# Side-chain replacements in a minibinder for an HTH cro/C1-type protein

The target was an HTH cro/C1-type domain-containing protein from Piscirickettsiaceae, possibly represented here by just one domain. The binder was a 90-residue helical miniprotein.

Target sequence: MPLAKRMRRYMQIKNLSAQEVAEKCGIPLSELQNFLDGIGAIDSMHFETLNSIWPELVAYTFNVDASVCTDFPITKH

Starting binder: ERERERERERRRREARLKRVKYFLRKSKKLLKKYKKGKVSKKEVLVKAQIGIVGYIGLRASIKDPDFEDIKEELDKVFDELNEIIKEVKQ

In silico complex, binder last:
Amino acid sequence: MPLAKRMRRYMQIKNLSAQEVAEKCGIPLSELQNFLDGIGAIDSMHFETLNSIWPELVAYTFNVDASVCTDFPITKH
Amino acid sequence: ERERERERERRRREARLKRVKYFLRKSKKLLKKYKKGKVSKKEVLVKAQIGIVGYIGLRASIKDPDFEDIKEELDKVFDELNEIIKEVKQ
């Protein structure tokens, strides 16, 4: 799933550092950086905070105009 | 001591499951508003997708067969979130 890639792309376009996003949204920098590097996840409540403070960043990350189900790694049970 | 650690892990995973269920509840409320023209489909999709983020993280962390009940409940929540996304995309 390219969520991290899309978030990095948005930050690159807007010239935003991980530190700026983490500080503005109250997210631990290491958590955000691990997510951006593809080796960790952002807590869903922190993602909710991201959405409330920076809805454009979250909307871009999720690419809401694309087919949503095909852009996520969906695990069959 | 092992038994005590499993009880702590169960409580932590149950709390995370409740958070995913919270996003399902919010997504359902937003879907109702969307059908009335009160919110955009973007708002419904974003909320449901945050729930899916929570699902993915929790589901991937459960490798132990002792938590099969939590996995089953979590997969049901995922199916409902996905149905909301599909309905909005129609």
């Amino acid at each position: 799933m390219p969520l991290a890639k899309r978030m990095r792309r948005y930050m690159q376009i807007k010239n935003l550092s991980a530190q700026e996003v983490a500080e503005k949204c109250g997210i631990p920098l290491s958590e955000l950086q691990n997510f951006l590097d593809g080796i960790g996840a952002i807590d869903s409540m922190h993602f909710e905070t991201l959405n409330s403070i920076w809805p454009e960043l979250v909307a871009y990350t999720f690419n809401v105009d694309a087919s949503v189900c095909t852009d996520f790694p969906i695990t069959k049970h | 001591e092992r038994e005590r650690e499993r009880e702590r892990e169960r409580r932590r995973r149950e709390a995370r499951l409740k958070r995913v269920k919270y996003f399902l509840r919010k997504s359902k409320k937003l879907l109702k508003k969307y059908k009335k023209g009160k919110v955009s489909k973007k708002e419904v999709l974003v909320k449901a997708q945050i729930g899916i983020v929570g699902y993915i993280g929790l589901r991937a962390s459960i490798k132990d067969p002792d938590f099969e009940d939590i996995k089953e409940e979590l997969d049901k929540v995922f199916d409902e979130l996905n149905e909301i996304i599909k309905e909005v995309k129609q």

The site centered on the target's helical residues Ser44, Met45, Phe47, Glu48, Asn51, Ala59 and Phe62, flanked by loop residues including Asp43 and Val64. All structures and changes in binding were computed, and none was confirmed by measurement. Each mutant was made from, and compared with, the current lead, the best design up to that point. Replaced residues always belong to the binder.

## Gly57→Asn

Gly57, in helix 2, had no steady contact with the target. With asparagine there, the complex was predicted to form more readily, and this mutant became the current lead. Asn57 hydrogen-bonded to the backbone of target Ile42. The gain probably came from an amide reaching a polar group that glycine, lacking a side chain, could not.

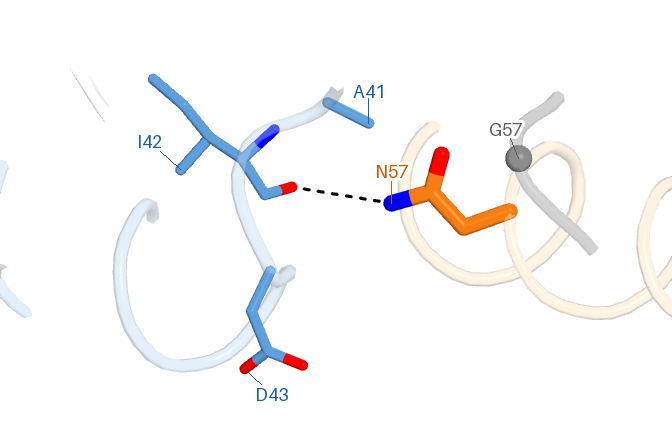
Gly57→Asn near target Ala41, Ile42 and Asp43, with the old side chain gray, the new one orange and target residues blue. Here and below, any dashes link polar atoms that lie close in one sampled model; some don't hold up in repeat predictions, and the text doesn't count them.

## Arg19→Asp and Lys42→Ala

Arg19, in helix 1, lay against target Met45, and Lys42, in helix 2, against target Ala59. Modeling suggested that the pair of replacements greatly increased affinity, and both were carried forward.

Asp19 kept the Met45 contact, while Ala42 only grazed target Val64. Binder Tyr22 now also packed against target Met45, and binder Lys47 against target Glu48. Removing two long, positive side chains may have let the helices settle more closely, though neither replacement could be credited alone. Asp19 also sat near the like charge of target Asp43, which would ordinarily be unfavorable.

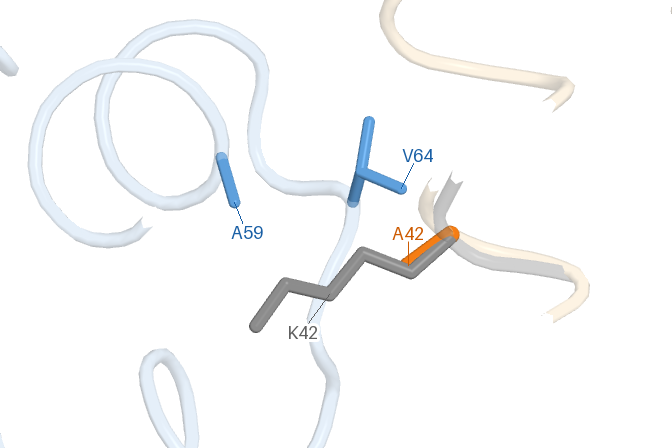
Lys42→Ala with target Ala59 and Val64.

## Gln49→Asn and Lys89→Glu

Gln49, in helix 2, touched target Phe62, whereas Lys89, in helix 3, had no lasting target contact. The mutant was predicted to bind more tightly and became the current lead. Asn49 still touched Phe62 and Glu89 stayed off the interface, so the contacts did not explain the gain. A better fit of the shorter amide and a shift in overall charge were both possible causes.

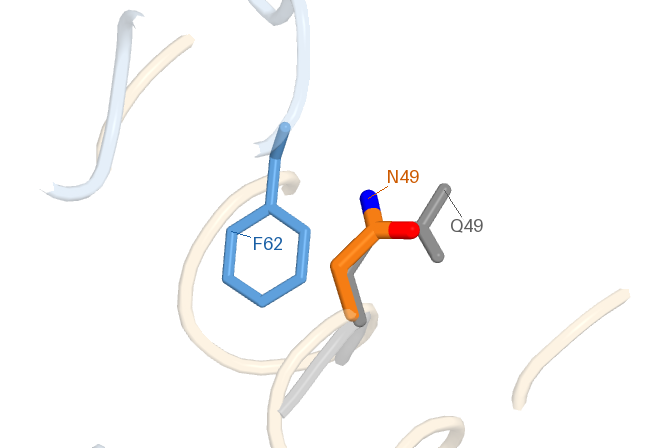
Gln49→Asn beside target Phe62.

## Glu43→Lys

Glu43, in helix 2, made no steady target contact. The modeled complex with lysine there bound about as tightly as the current lead, which was kept. Lys43 found no partner either, so this position probably lay too far from the target for its charge to matter much.

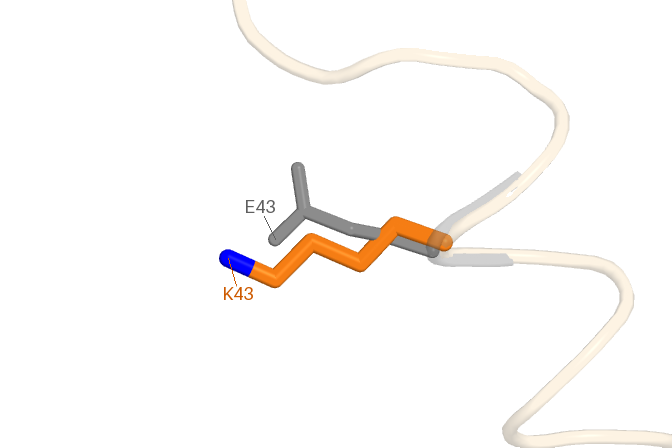
Glu43→Lys, with no target residue near enough to be drawn.

## Phe23→Met and Val53→Ala

Phe23, in helix 1, lay across target Ser44, Met45 and Glu48. Val53, in helix 2, met target Phe47 and Phe62. The interface was predicted to become weaker, and the mutant was not kept.

Met23 retained only Glu48 and Ala53 only Phe62, and the binder shifted. Its Asn57 now touched target Ala41 but lost the backbone hydrogen bond. Binder Tyr22 lost a hydrogen bond to target Glu48, and binder Ile50 left target Ser44. Reduced nonpolar coverage probably loosened the seating of both helices.

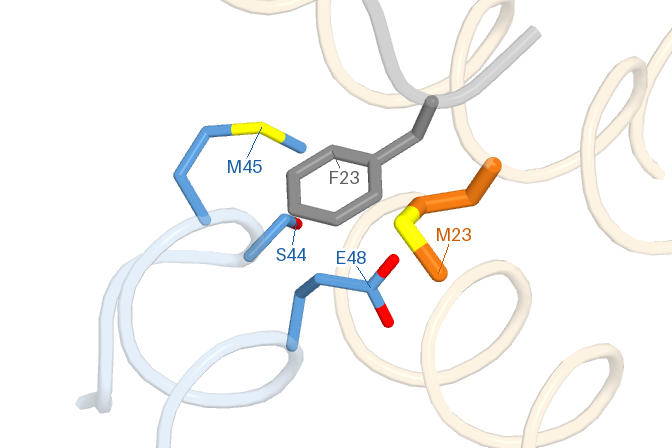
Phe23→Met with target Ser44, Met45 and Glu48.

## Tyr22→His and Phe23→Asn

These helix 1 neighbors shared a patch: Tyr22 touched target Met45 and hydrogen-bonded to Glu48, while Phe23 covered both and Ser44. Predicted binding deteriorated sharply, and the current lead stood.

His22 held no steady contact, and Asn23 made only a hydrogen bond to target Glu48. Binder Ile50 picked up Glu48, and binder Asp19 moved away from target Asp43. The new polar bond apparently could not make up for the packing of two large rings.

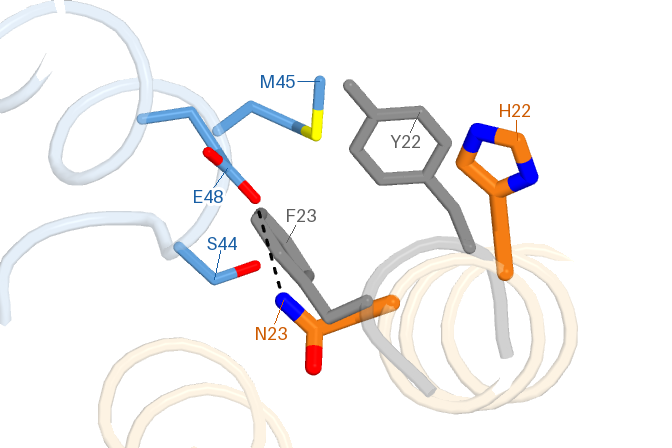
Tyr22→His and Phe23→Asn with target Ser44, Met45 and Glu48.

## Phe23→Met and Asn49→Ala

Phe23 spanned target Ser44, Met45 and Glu48, and Asn49 rested on target Phe62. The complex was predicted to form far less readily, and neither replacement was kept.

Ala49 touched target Phe62 and Phe72 in a shifted pose. Met23 again reached only Glu48, and binder Tyr22 again lost its hydrogen bond. The repetition suggested that flexible methionine was a poor stand-in for the flat ring, although Ala49 may have added to the loss.

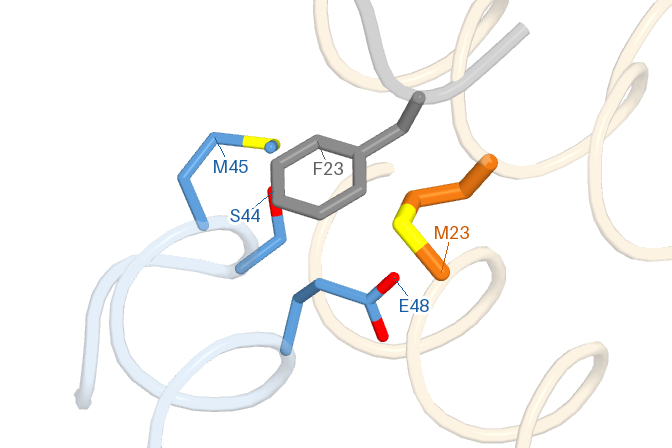
Phe23→Met shown against target Ser44, Met45 and Glu48.

## Phe23→Tyr and Ala42→Phe

Phe23 sat on the target's Ser44, Met45 and Glu48, while Ala42 just brushed target Val64. Modeling suggested a large loss of affinity, and the mutant was dropped. No reliable bound arrangement emerged, so its contacts could not be read. Either the added hydroxyl at 23 or the bulky ring at 42 might have crowded the interface.

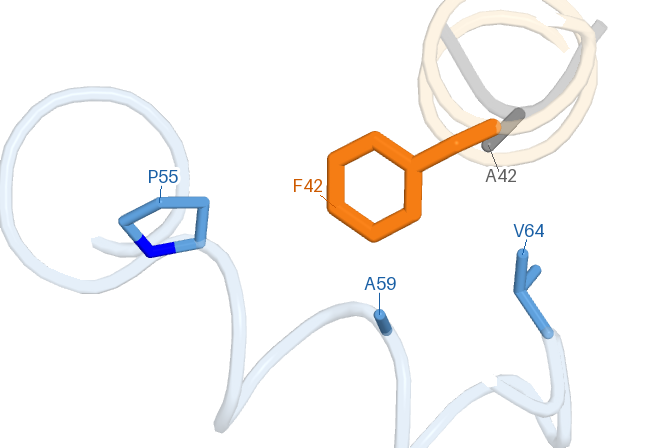
Ala42→Phe near target Pro55, Ala59 and Val64.

## Leu45→Val and Ile50→Arg

In helix 2, Leu45 touched target Val64, and Ile50 nestled among target Ser44, Phe47, Asn51 and Phe62. The mutant was expected to bind much less tightly and was set aside. Its placement on the target was uncertain. A long, charged arginine plausibly suited the partly aromatic hollow poorly, but the shorter Val45 could also have contributed.

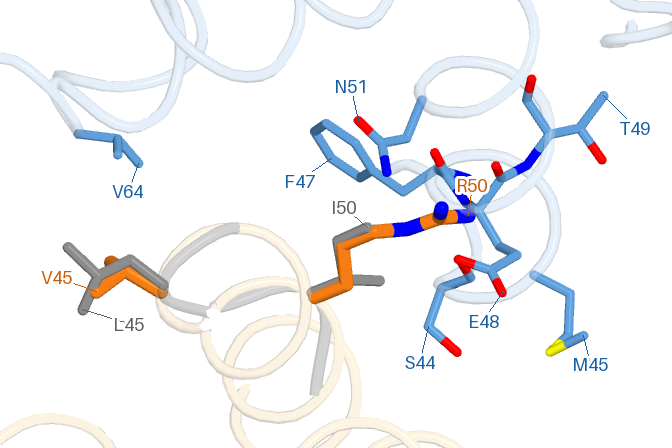
Leu45→Val and Ile50→Arg, laid onto the earlier design's pose, with target Ser44, Met45, Phe47, Glu48, Thr49, Asn51 and Val64.

## Asp19→Gln and Ala42→Val

Asp19 touched target Met45 close to Asp43, and Ala42 lay at the fringe of target Val64. The modeled complex bound far less tightly than the current lead, which stayed in place.

Neither new residue held a steady contact, and the binder moved. Its Tyr22, Lys47 and Ile50 lost their packing against target Met45, Glu48 and Asn51, respectively. The larger side chains may have disturbed the close seating, outweighing any relief of charge repulsion.

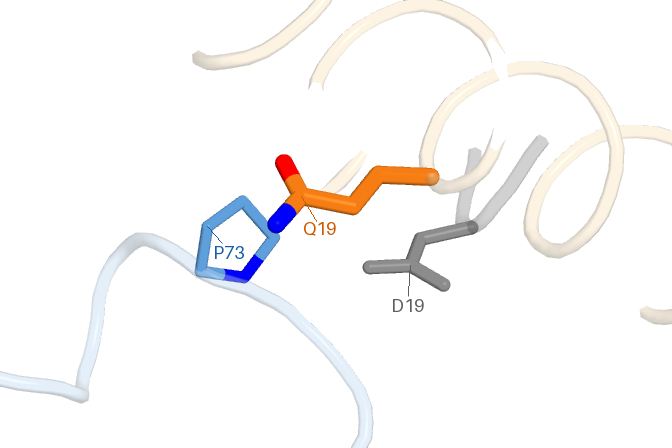
Asp19→Gln, with the old binder laid onto the new pose and target Pro73 drawn.

## Phe23→Gln and Asn57→Phe

Phe23 covered target Ser44, Met45 and Glu48, and Asn57 bonded to the backbone of target Ile42. The interface was predicted to become much weaker, so the mutant was not retained.

Gln23 only skimmed that patch, and Phe57 leaned on target Ala41 without the hydrogen bond. Binder Val46 gained target Phe62, while binder Lys47 lost its packing on target Glu48. Each position probably received the chemistry that the other needed.

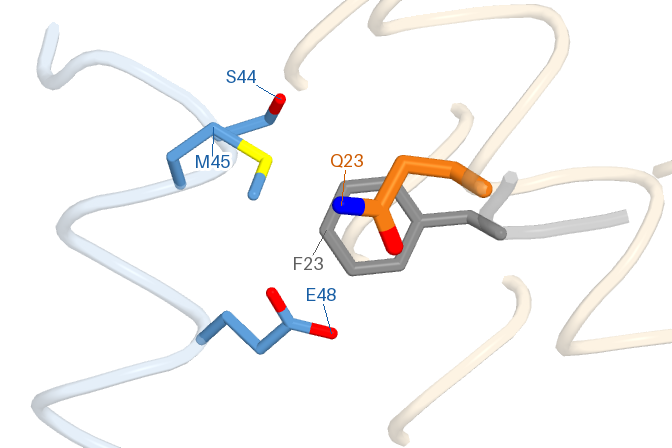
Phe23→Gln with target Ser44, Met45 and Glu48.

## Asp19→Asn and Asn49→Ser

Asp19 lay on target Met45 near Asp43, and Asn49 on target Phe62. Computed binding deteriorated greatly, leaving the current lead unchanged. Asn19 and Ser49 kept those packing partners, and the like-charge pairing was gone, so the contacts offered no explanation for the loss.

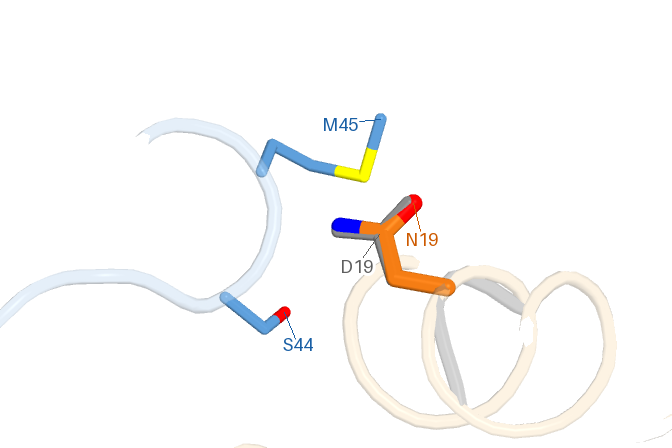
Asp19→Asn, with the old binder laid onto the new pose and target Ser44 and Met45 drawn.

## Asp19→Arg and Asn49→Gln

These replacements restored the starting residues where Asp19 met target Met45 and Asn49 met target Phe62. The complex was predicted to form much less readily, and the reversions were discarded.

Arg19 and Gln49 touched the same partners, and arginine made no salt bridge with target Asp43. The contacts again left the loss unexplained, but Asp19, Asn49 or both seemed to have contributed to the earlier gains.

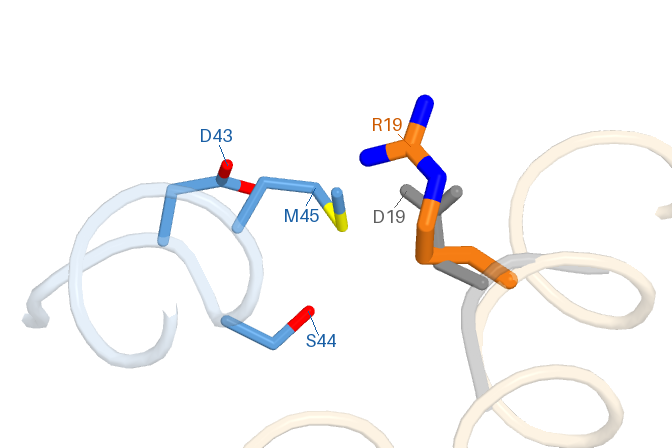
Asp19→Arg with target Asp43, Ser44 and Met45.

## Tyr22→Arg and Val53→Leu

Tyr22 engaged target Met45 and Glu48, while Val53 bridged target Phe47 and Phe62. Modeling suggested that the binder lost much of its affinity, and the mutant was not kept.

Arg22 hardly reached Met45 and did not pair with Glu48. Leu53 kept only Phe47. The pose changed, moving binder Asp19 away from target Asp43 and undoing the packing of binder Lys47 on target Glu48. Shape probably mattered at both positions, since neither a complementary charge nor extra nonpolar bulk preserved the fit.

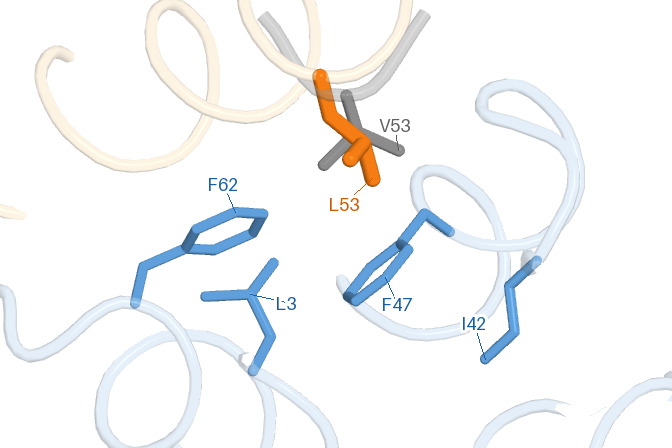
Val53→Leu among target Leu3, Ile42, Phe47 and Phe62.

## Leu45→Ala and Asn49→Gln

Leu45 rested against target Val64, and Asn49 against target Phe62. This mutant was expected to bind less tightly and was not adopted. Gln49 still met Phe62, but Ala45 no longer held a target contact. Lost nonpolar packing on Val64 was a likely cause, though the longer amide at 49 may have shared responsibility.

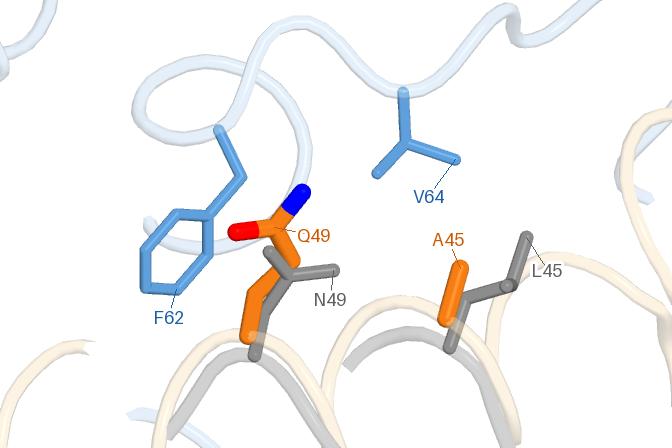
Leu45→Ala and Asn49→Gln with target Phe62 and Val64.

## Leu45→Phe and Val46→Leu

Leu45 touched target Val64, and its helix 2 neighbor Val46 touched target Ala59 and Val64. The modeled complex bound far less tightly than the current lead, which was retained.

Both new residues kept the old partners, and Leu46 added target Phe62. The contacts alone did not account for the loss, although two enlarged neighbors may have overfilled this edge of the site.

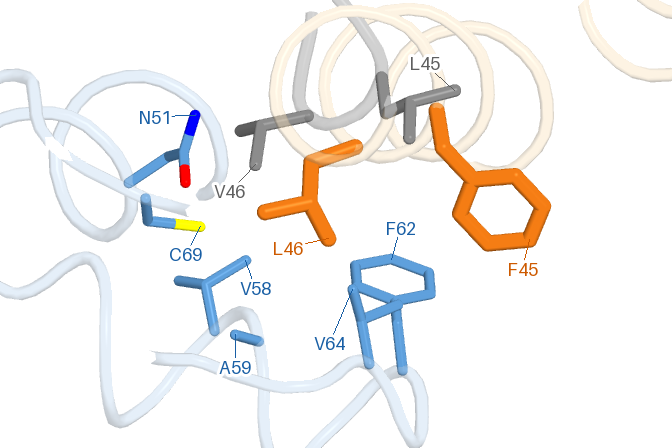
Leu45→Phe and Val46→Leu with target Asn51, Val58, Ala59, Phe62, Val64 and Cys69.

## Phe23→Met and Val53→Gln

Phe23 lay over target Ser44, Met45 and Glu48, and Val53 against target Phe47 and Phe62. The interface was predicted to weaken, and the mutant was dropped.

Met23 once more kept only Glu48. Gln53 retained target Phe62 but exchanged Phe47 for Leu3, and binder Val46 gained target Val58. The hydrogen bonds from binder Tyr22 and Asn57 both disappeared. A polar amide probably fitted the aromatic pair poorly, compounding the loss of the ring at 23.

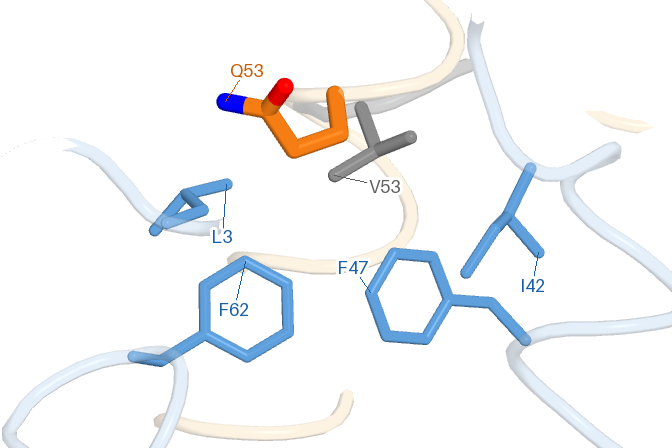
Val53→Gln among target Leu3, Ile42, Phe47 and Phe62.

## Leu45→Asn and Ile50→Phe

Leu45 covered target Val64, while Ile50 fitted among target Ser44, Phe47, Asn51 and Phe62. Predicted binding fell steeply, and the current lead remained. The mutant could not be placed on the target with confidence. Phenylalanine may have been too large for the hollow, and asparagine too polar for Val64.

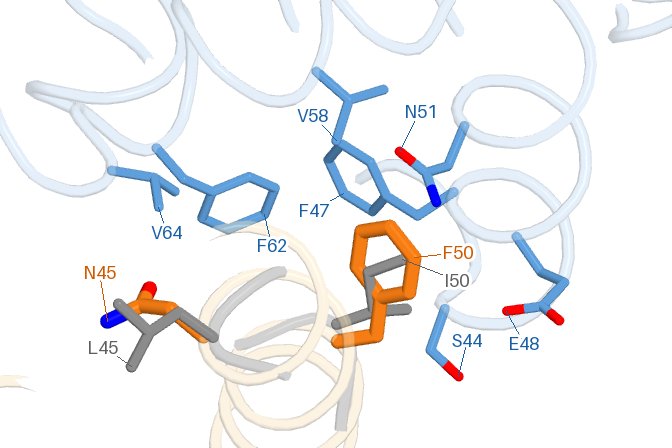
Leu45→Asn and Ile50→Phe with target Ser44, Phe47, Glu48, Asn51, Val58, Phe62 and Val64.

## The resulting design

The best design carried Arg19→Asp, Lys42→Ala, Gln49→Asn, Gly57→Asn and Lys89→Glu. It was predicted to bind far better than the starting binder, with a confidently modeled interface.

Final binder: ERERERERERRRREARLKDVKYFLRKSKKLLKKYKKGKVSKAEVLVKANIGIVGYINLRASIKDPDFEDIKEELDKVFDELNEIIKEVEQ

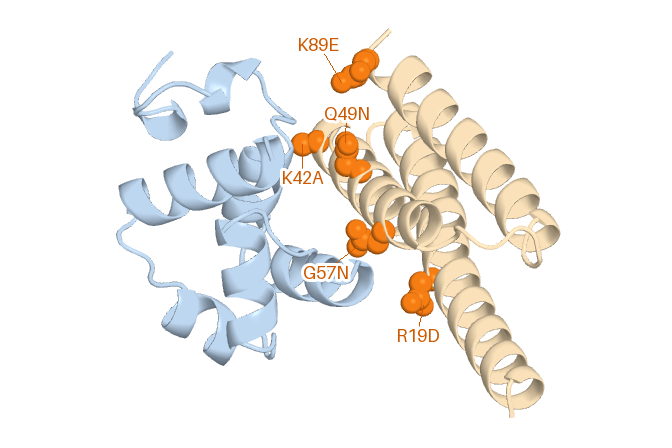
The whole final complex, with the target pale blue, the binder pale orange and side chains that differ from the start as orange spheres.

## What this target wants from a binder

On binder helix 1, the predictions favored aromatic rings: Phe23 across target Ser44, Met45 and Glu48, and Tyr22 on Met45 with a hydrogen bond to Glu48. On helix 2, they favored moderately sized aliphatic residues, with Ile50 and Val53 against target Phe47 and Phe62, Val46 on target Ala59 and Val64, and Leu45 on Val64. Binder Lys47 supplied a salt bridge to target Glu48.

Around this core, the predictions favored short side chains. Binder Asn57, bonded to the backbone of target Ile42, was the only gain traced to a single replacement. Asp19, Ala42 and Asn49 also belonged to the preferred combination, although the like charge next to Asp19 made its role hard to explain.

The predictions argued against giving up either helix 1 ring, putting charged or polar groups in the aliphatic core, and adding bulk at binder positions 42, 45, 46, 50 or 53. Because those replacements came in pairs, the warnings were firmer for the combinations than for any one residue.